# A minibinder against a Cellulomonas DUF86 protein

The surface covered by this binder lay on a DUF86 domain-containing protein from Cellulomonas, where helices and a short loop presented a mixture of hydrophobic and charged side chains. All structures and binding effects described here were computed, and none was measured.

Target sequence: MTRTPVHHVEDALEHLGVVRSHLDHVPTQAGLALDAVCMRLSAAIESIGRLPGPMRDAVCSGKWDRARGLRNRLVHGYESVEPAEVLRALERELDPLERGLHDAATPS

Starting 73-residue binder: MPSEEEKKEAIERMKEAFKRFAEEKRNAKNEEERDRVIDRAFDYYEEEAKKNELTADEAIEVLLVLVRIRRRV

Backbone model:
């Protein structure tokens, strides 16, 4: 029961909500906030990856391979994901991704 | 090598520029134009951060000005 597409969408949205919360803080420890963002962003992408392929692709606006590549860099610890790379990806993709997830959670 | 005063001035210029990029982003007519504005803003950041030798914390502070301003539908 816990593996339905709706649950994966909800999990991804929960993780992205935490991402937004961290971005809204005025950081005196910006590095720690960014580490938390990277962890939650990776978890959100993983949850999206569990969706059926057509649904996943719709949520990502056809850019799933790009999201998967980012998640792989975040988890495999190549140690050089720069803050600007993460923030650029978030600035480009966070709003569209959340919209796509919300659309996927709404019956049509 | 920039002085502390020159670095503070650069940071303020970057924050003002990011407010203008955020306005351009909000006014973009489609997703492709929005992404181009975002890319120009981050390219601008990379040039200025290197030239002014910003620390990671200073860079994140400036970048958060852009990221926190969201397009509303």
């Amino acid at each position: 029961m816990t593996r339905t597409p709706v649950h994966h969408v909800e999990d991804a949205l929960e993780h992205l909500g935490v991402v937004r919360s961290h971005l809204d803080h005025v950081p005196t420890q910006a590095g720690l906030a960014l580490d938390a963002v990277c962890m939650r962003l990776s978890a959100a992408i993983e949850s999206i990856g569990r969706l059926p392929g057509p649904m996943r692709d719709a949520v990502c606006s056809g850019k799933w391979d790009r999201a998967r590549g980012l998640r792989n860099r975040l988890v495999h610890g190549y140690e050089s994901v720069e803050p600007a790379e993460v923030l650029r990806a978030l600035e480009r993709e966070l709003d569209p991704l959340e919209r796509g997830l919300h659309d996927a959670a709404t019956p049509s | 090598m920039p002085s502390e005063e020159e670095k503070k001035e650069a940071i303020e210029r970057m924050k003002e520029a990011f407010k203008r990029f955020a306005e351009e982003k909000r006014n973009a007519k489609n997703e492709e134009e929005r992404d181009r504005v975002i890319d120009r803003a981050f390219d601008y950041y990379e040039e200025e951060a290197k030239k002014n030798e910003l620390t990671a914390d200073e860079a994140i502070e400036v970048l958060l000005v852009l990221v926190r301003i969201r397009r509303r539908v």

Each round mutated the template, meaning the best design so far, and was judged against it. Mutated positions always belonged to the binder.

## Around the target's R88 and E91

Round 1 tried K25Y+R71N. K25, on the binder's first helix, formed a salt bridge with target E91, while R71, in the terminal loop, had no steady contact. Predicted engagement fell below the template's, and the variant found no reliable pose. Losing the salt bridge may have mattered, but the two mutations could not be separated.

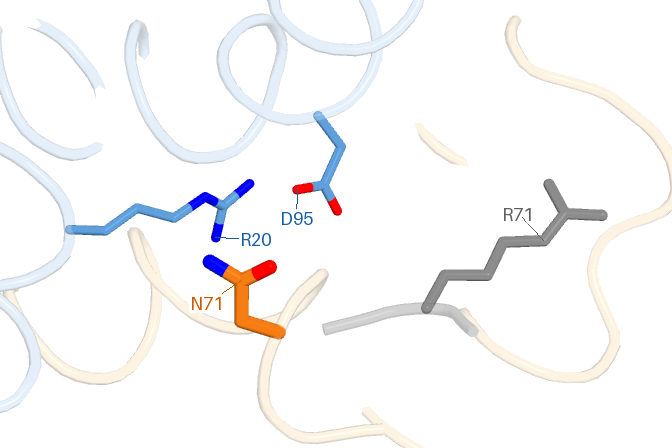
R71N overlaid on the earlier pose near target R20 and D95, with the old side chain gray, the new one orange and target residues blue. The close-ups each come from a single predicted structure, whose polar contacts are dashed; only those that persist from model to model count as bonds in the text.

In round 2, F42S replaced a second-helix ring that lay against target L87, R88 and E91. The computed change in binding was a large decrease, and the binder could not be placed with confidence. Serine was probably too small and polar to cover the leucine and the hydrocarbon stems of its charged neighbors.

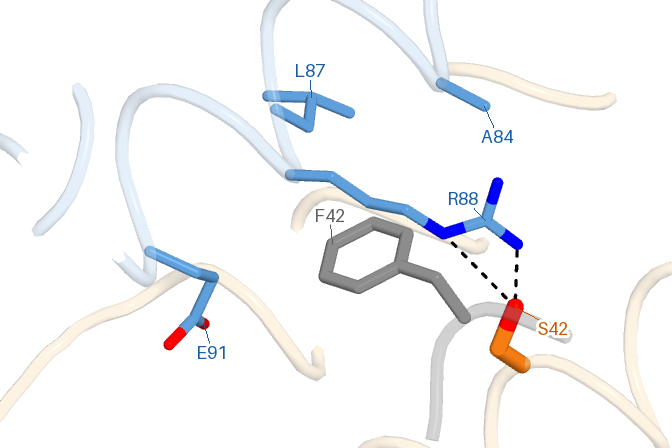
F42S with target A84, L87, R88 and E91.

Round 3 made D43N next door, where the aspartate paired with target R88. The mutation was predicted to be about neutral, and the template stayed. Asparagine only grazed R88, so the salt bridge seemed dispensable, perhaps because the binder's D39 also paired with that arginine.

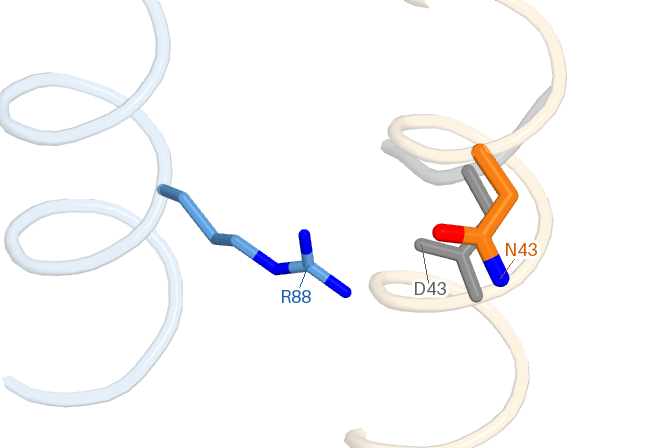
D43N beside target R88.

Round 4 combined R34N+V67K. R34, on the second helix, rested on target R92 and hydrogen-bonded to the backbone of E91 and R92; V67, on the third, touched target L23 and E91. Modelled engagement was reduced, and no dependable pose emerged. Either shortening the arginine or putting a charge against a leucine could have been responsible.

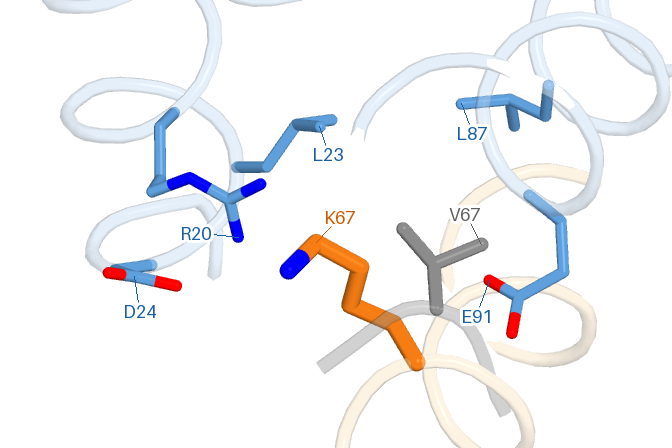
V67K among target R20, L23, D24, L87 and E91.

In round 5, Y45W enlarged a second-helix ring resting on target A84. Predicted binding rose sharply, and this became the template. Tryptophan still lay on A84, but the binder's L64 gained target A30 and L87, R68 reached target V26, and R70 no longer sat close to the like charge of target R20. The larger ring may have helped the third helix settle against the target.

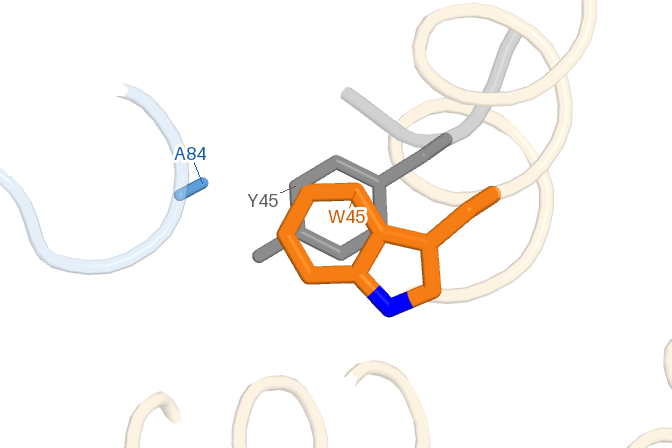
Y45W against target A84.

Round 6 tried R26K+R70L. R26, on the first helix, had no steady contact, whereas R70, on the third, formed a salt bridge with target E91. The pair was computed to be favorable, and both were carried forward. K26 made no lasting contact either, while L70 packed against E91. The binder's V65 gained target V26 and D39 added a backbone hydrogen bond with target R88, though V67 lost E91. Leucine covering the glutamate's stem was a plausible explanation, but it was not tested alone.

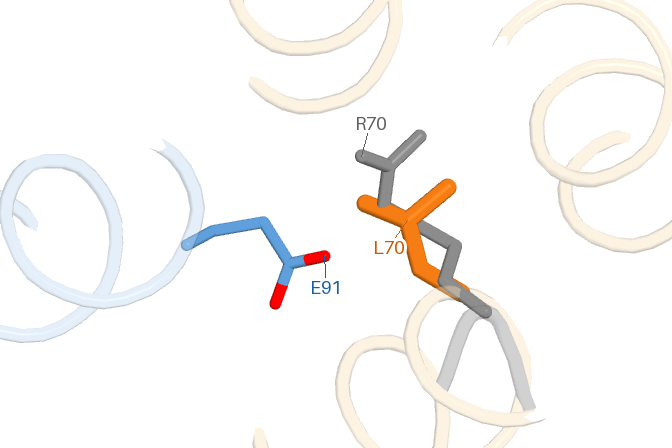
R70L beside target E91.

## The target's loop and the edge near R92

Round 7 made R68K on the third helix, where arginine lay across target D24, H25 and V26. Predicted engagement weakened. Lysine kept D24 and V26 but lost H25. Since the charge was unchanged, arginine's longer reach and broad, flat tip probably suited this loop better.

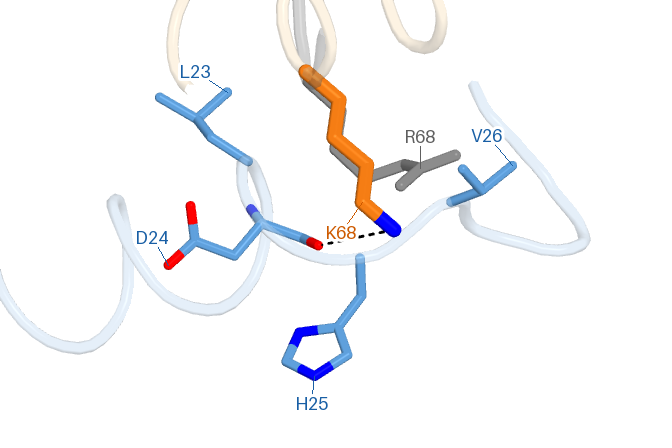
R68K with target L23, D24, H25 and V26.

Round 8 paired E31Q+V67I. E31, on the second helix, sat near the like charge of target E93, and V67 only brushed target E91. Modelled binding dropped steeply. Q31 hydrogen-bonded to the backbone of target R92 and I67 met target L87, but the pose shifted. The binder's R34 lost its bond to R92, F42 lost E91 and L64 lost target P27. The new contacts apparently did not repay that disturbance.

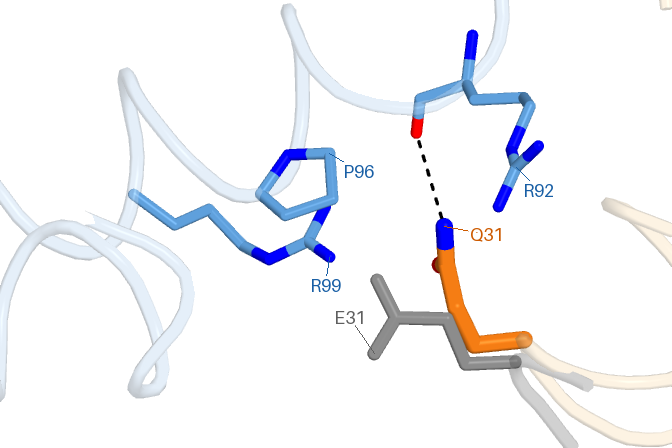
E31Q near target R92, P96 and R99.

In round 9, R34Y replaced the arginine that hydrogen-bonded to the backbone of target E91 and R92. The prediction was unfavorable. Tyrosine kept the bond to E91 and rested on R92, while the binder's I38 lost R92. The rigid ring may have disturbed local packing, although V67 gained target L23 and L87, so the contacts gave no clean explanation.

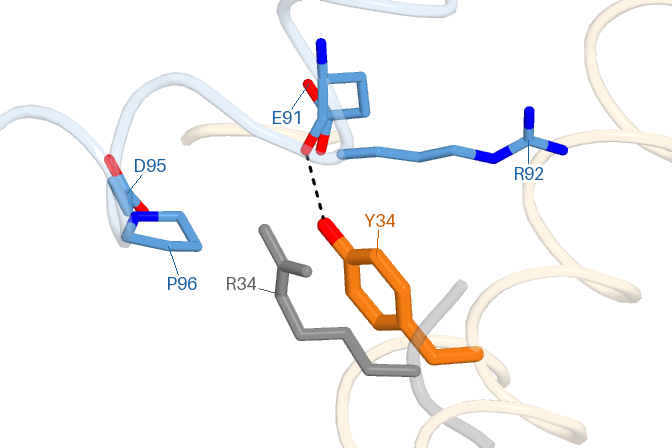
R34Y with target E91, R92, D95 and P96.

Round 10 tried E31L+D39W. E31 lay near target E93, while D39, also on the second helix, bridged target R88 and R92 and made a backbone hydrogen bond with R88. Computed engagement was greatly reduced, with no trustworthy pose. Replacing an acid between arginines with a bulky ring was a likely cause, though E31L could have contributed.

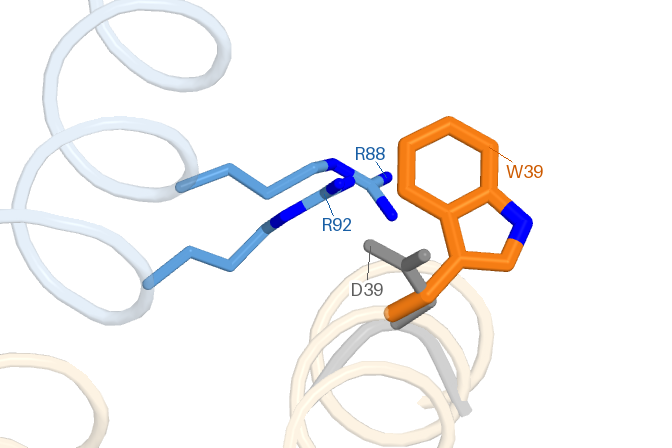
D39W overlaid on the earlier pose beside target R88 and R92.

Round 11 combined E31V+R71N. E31 again started near target E93; R71 by now rested on target L23 and paired with D24, despite the like charge of R20 nearby. Predicted binding decreased heavily. V31 had no steady contact, N71 hydrogen-bonded to target E91 instead, and the binder's V65 lost target V26. Giving up R71's contacts may have been costly, but neither mutation was isolated.

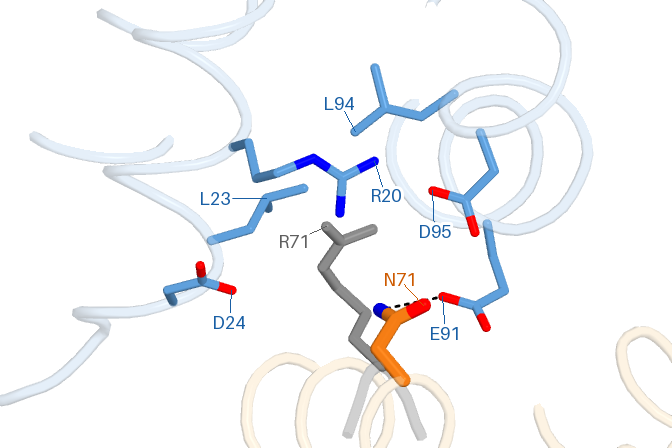
R71N among target R20, L23, D24, E91, L94 and D95.

## The target's L34 patch and the charged rim

Round 12 made L64F on the third helix, where leucine touched target P27, A30, L34 and L87. The mutation was predicted to be favorable and joined the template. Phenylalanine kept all those neighbors and added target A33, while the binder's V67 picked up target L23. The larger ring probably filled this hydrophobic patch more completely.

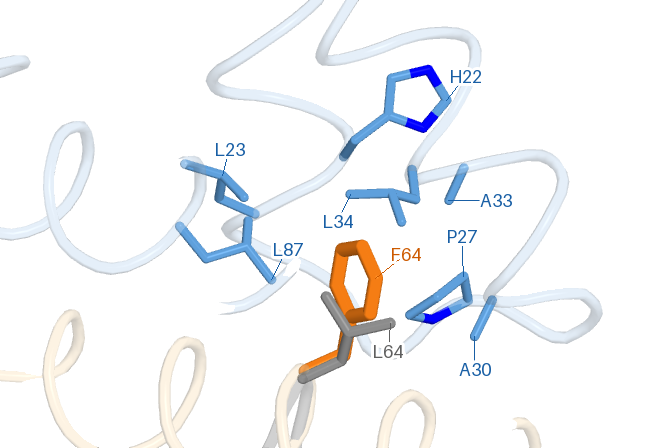
L64F with target H22, L23, P27, A30, A33, L34 and L87.

In round 13, D43G removed the side chain that paired with target R88. Modelled engagement was comparable to the template's, and the mutation was not kept. Glycine made no steady contact, the binder's D39 lost its backbone bond with R88, and F42 lost target E91. As with asparagine, the model seemed to need little from this position.

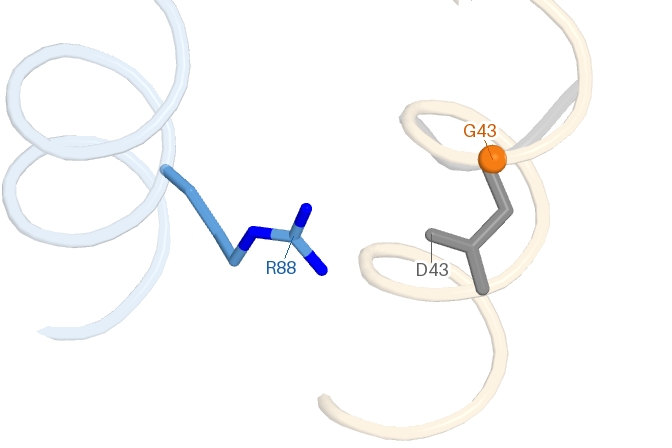
D43G beside target R88.

Round 14 tried I60L+R72P. I60, on the third helix, touched target P83, and R72, in the terminal loop, had no steady partner. Computed binding increased, and both mutations entered the template. L60 lay against target A30 and L34, while P72 stayed out of steady contact. Leucine's different branching may have fitted the patch beside F64 better, although an indirect effect of proline remained possible.

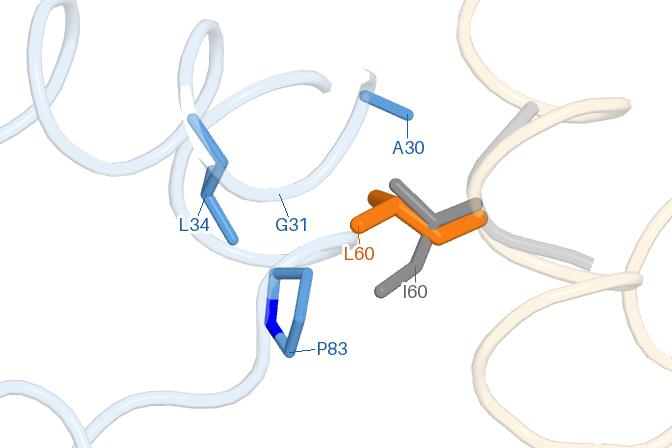
I60L with target A30, G31, L34 and P83.

Round 15 paired R34H+D43L. R34 hydrogen-bonded to the backbone of target R92, and D43 formed its salt bridge with target R88. The predicted effect was negligible, so the template stood. H34 merely skimmed target E91, and L43 had no lasting contact. Elsewhere, the binder's E31 paired with target K63, K25 packed against E91, and F42 traded E91 for target A84. These gains may have offset the losses, and arginine at 34 did not appear essential.

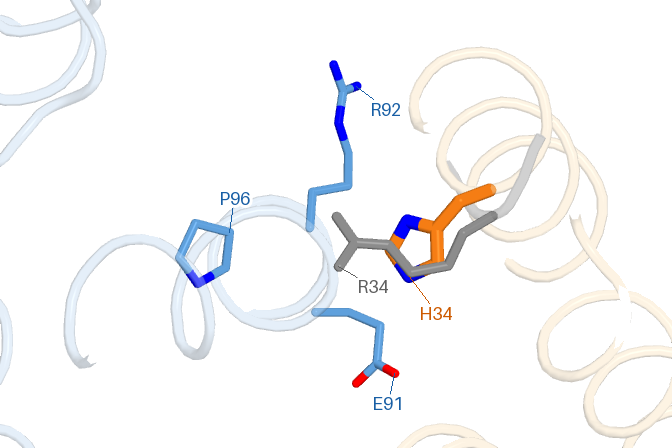
R34H near target E91, R92 and P96.

Round 16 combined D35E+R71F. D35, on the second helix, packed and paired with target R92, close to the like charge of E93. R71 lay on target R20 and L23 and formed a salt bridge with D24. Predicted engagement was far poorer, and the pose was uncertain. Phenylalanine could not pair with D24, a possible cause, but the longer acid at 35 might also have fitted badly.

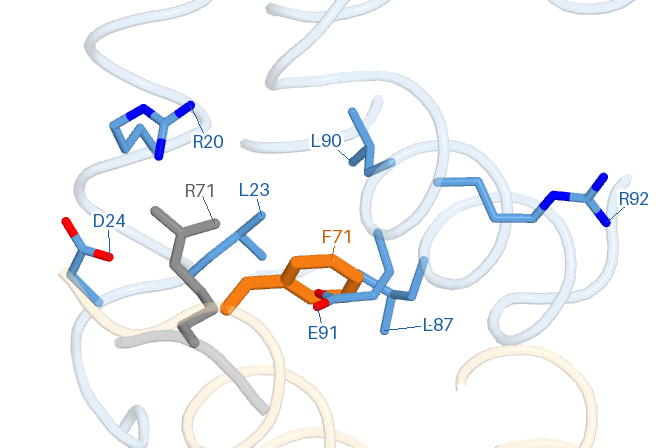
R71F overlaid on the earlier pose among target R20, L23, D24, L87, L90, E91 and R92.

Round 17 made D35S alone, removing the acid that paired with target R92 near E93. Computed binding was essentially unchanged, and the template was retained. Serine hydrogen-bonded to R92. The binder's I38 lost R92, while R34 regained the backbone of target E91 and L60 reached target P83. A small polar group seemed sufficient, perhaps because it also avoided repelling E93.

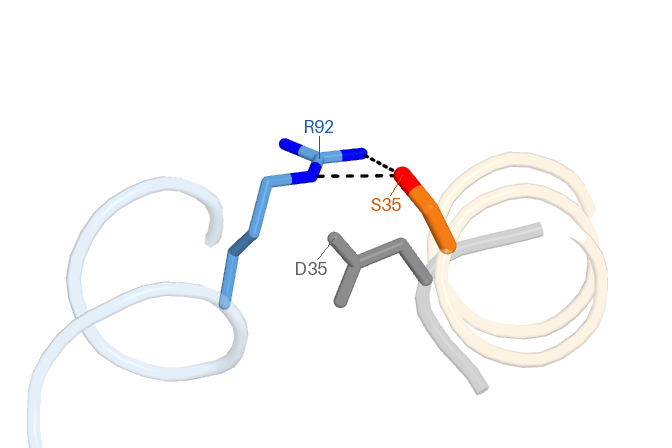
D35S beside target R92.

In round 18, F64V shrank the side chain lying on target P27, A30, A33, L34 and L87. The prediction was strongly unfavorable. Valine touched only target V26, the binder's L60 lost A30 and L34, and V65 lost V26. With phenylalanine ahead of both leucine and valine, this site appeared to reward hydrophobic bulk, which may also have held neighboring side chains in place.

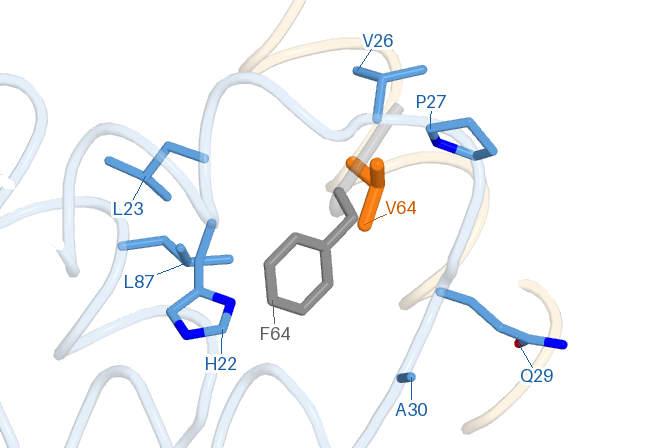
F64V with target H22, L23, V26, P27, Q29, A30 and L87.

## The interface as a whole

The best design came from round 14 and carried R26K+Y45W+I60L+L64F+R70L+R72P. It was predicted to bind far better than the starting design, with a confidently modelled interface.

Final binder: MPSEEEKKEAIERMKEAFKRFAEEKKNAKNEEERDRVIDRAFDYWEEEAKKNELTADEALEVLFVLVRILRPV

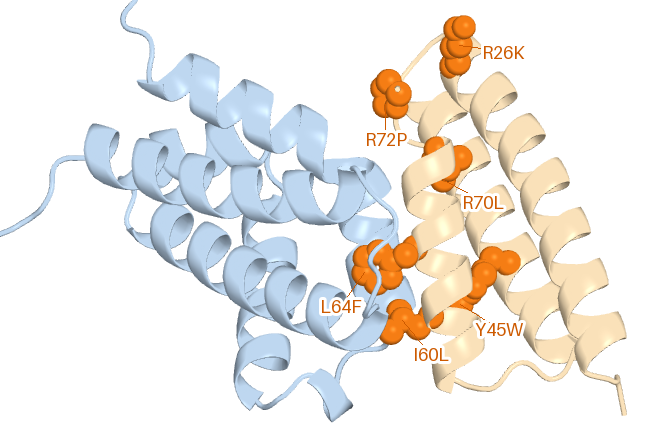
The final complex, with the target pale blue, the binder pale orange and side chains that differ from the start shown as orange spheres.

The predictions favored large aromatic side chains at three binder positions: F42 over target L87, R88 and E91, W45 on target A84, and F64 in the patch around target A30 and L34. Arginine was preferred to lysine at 68, along the target's loop. Leucines at 60 and 70 also appeared suitable, though each arrived with a second mutation.

Paired mutations suggested, less firmly, keeping the binder's D39 between target R88 and R92, R71 beside target D24, and K25 and V67 as they were. Position 43 tolerated several replacements, and 35 accepted serine, so not every salt bridge needed preserving. The predictions argued against shrinking 42 or 64 and against tyrosine at 34. They also gave no support to removing the binder's E31 merely because it lay near another acid, since every pair that changed it fared far worse.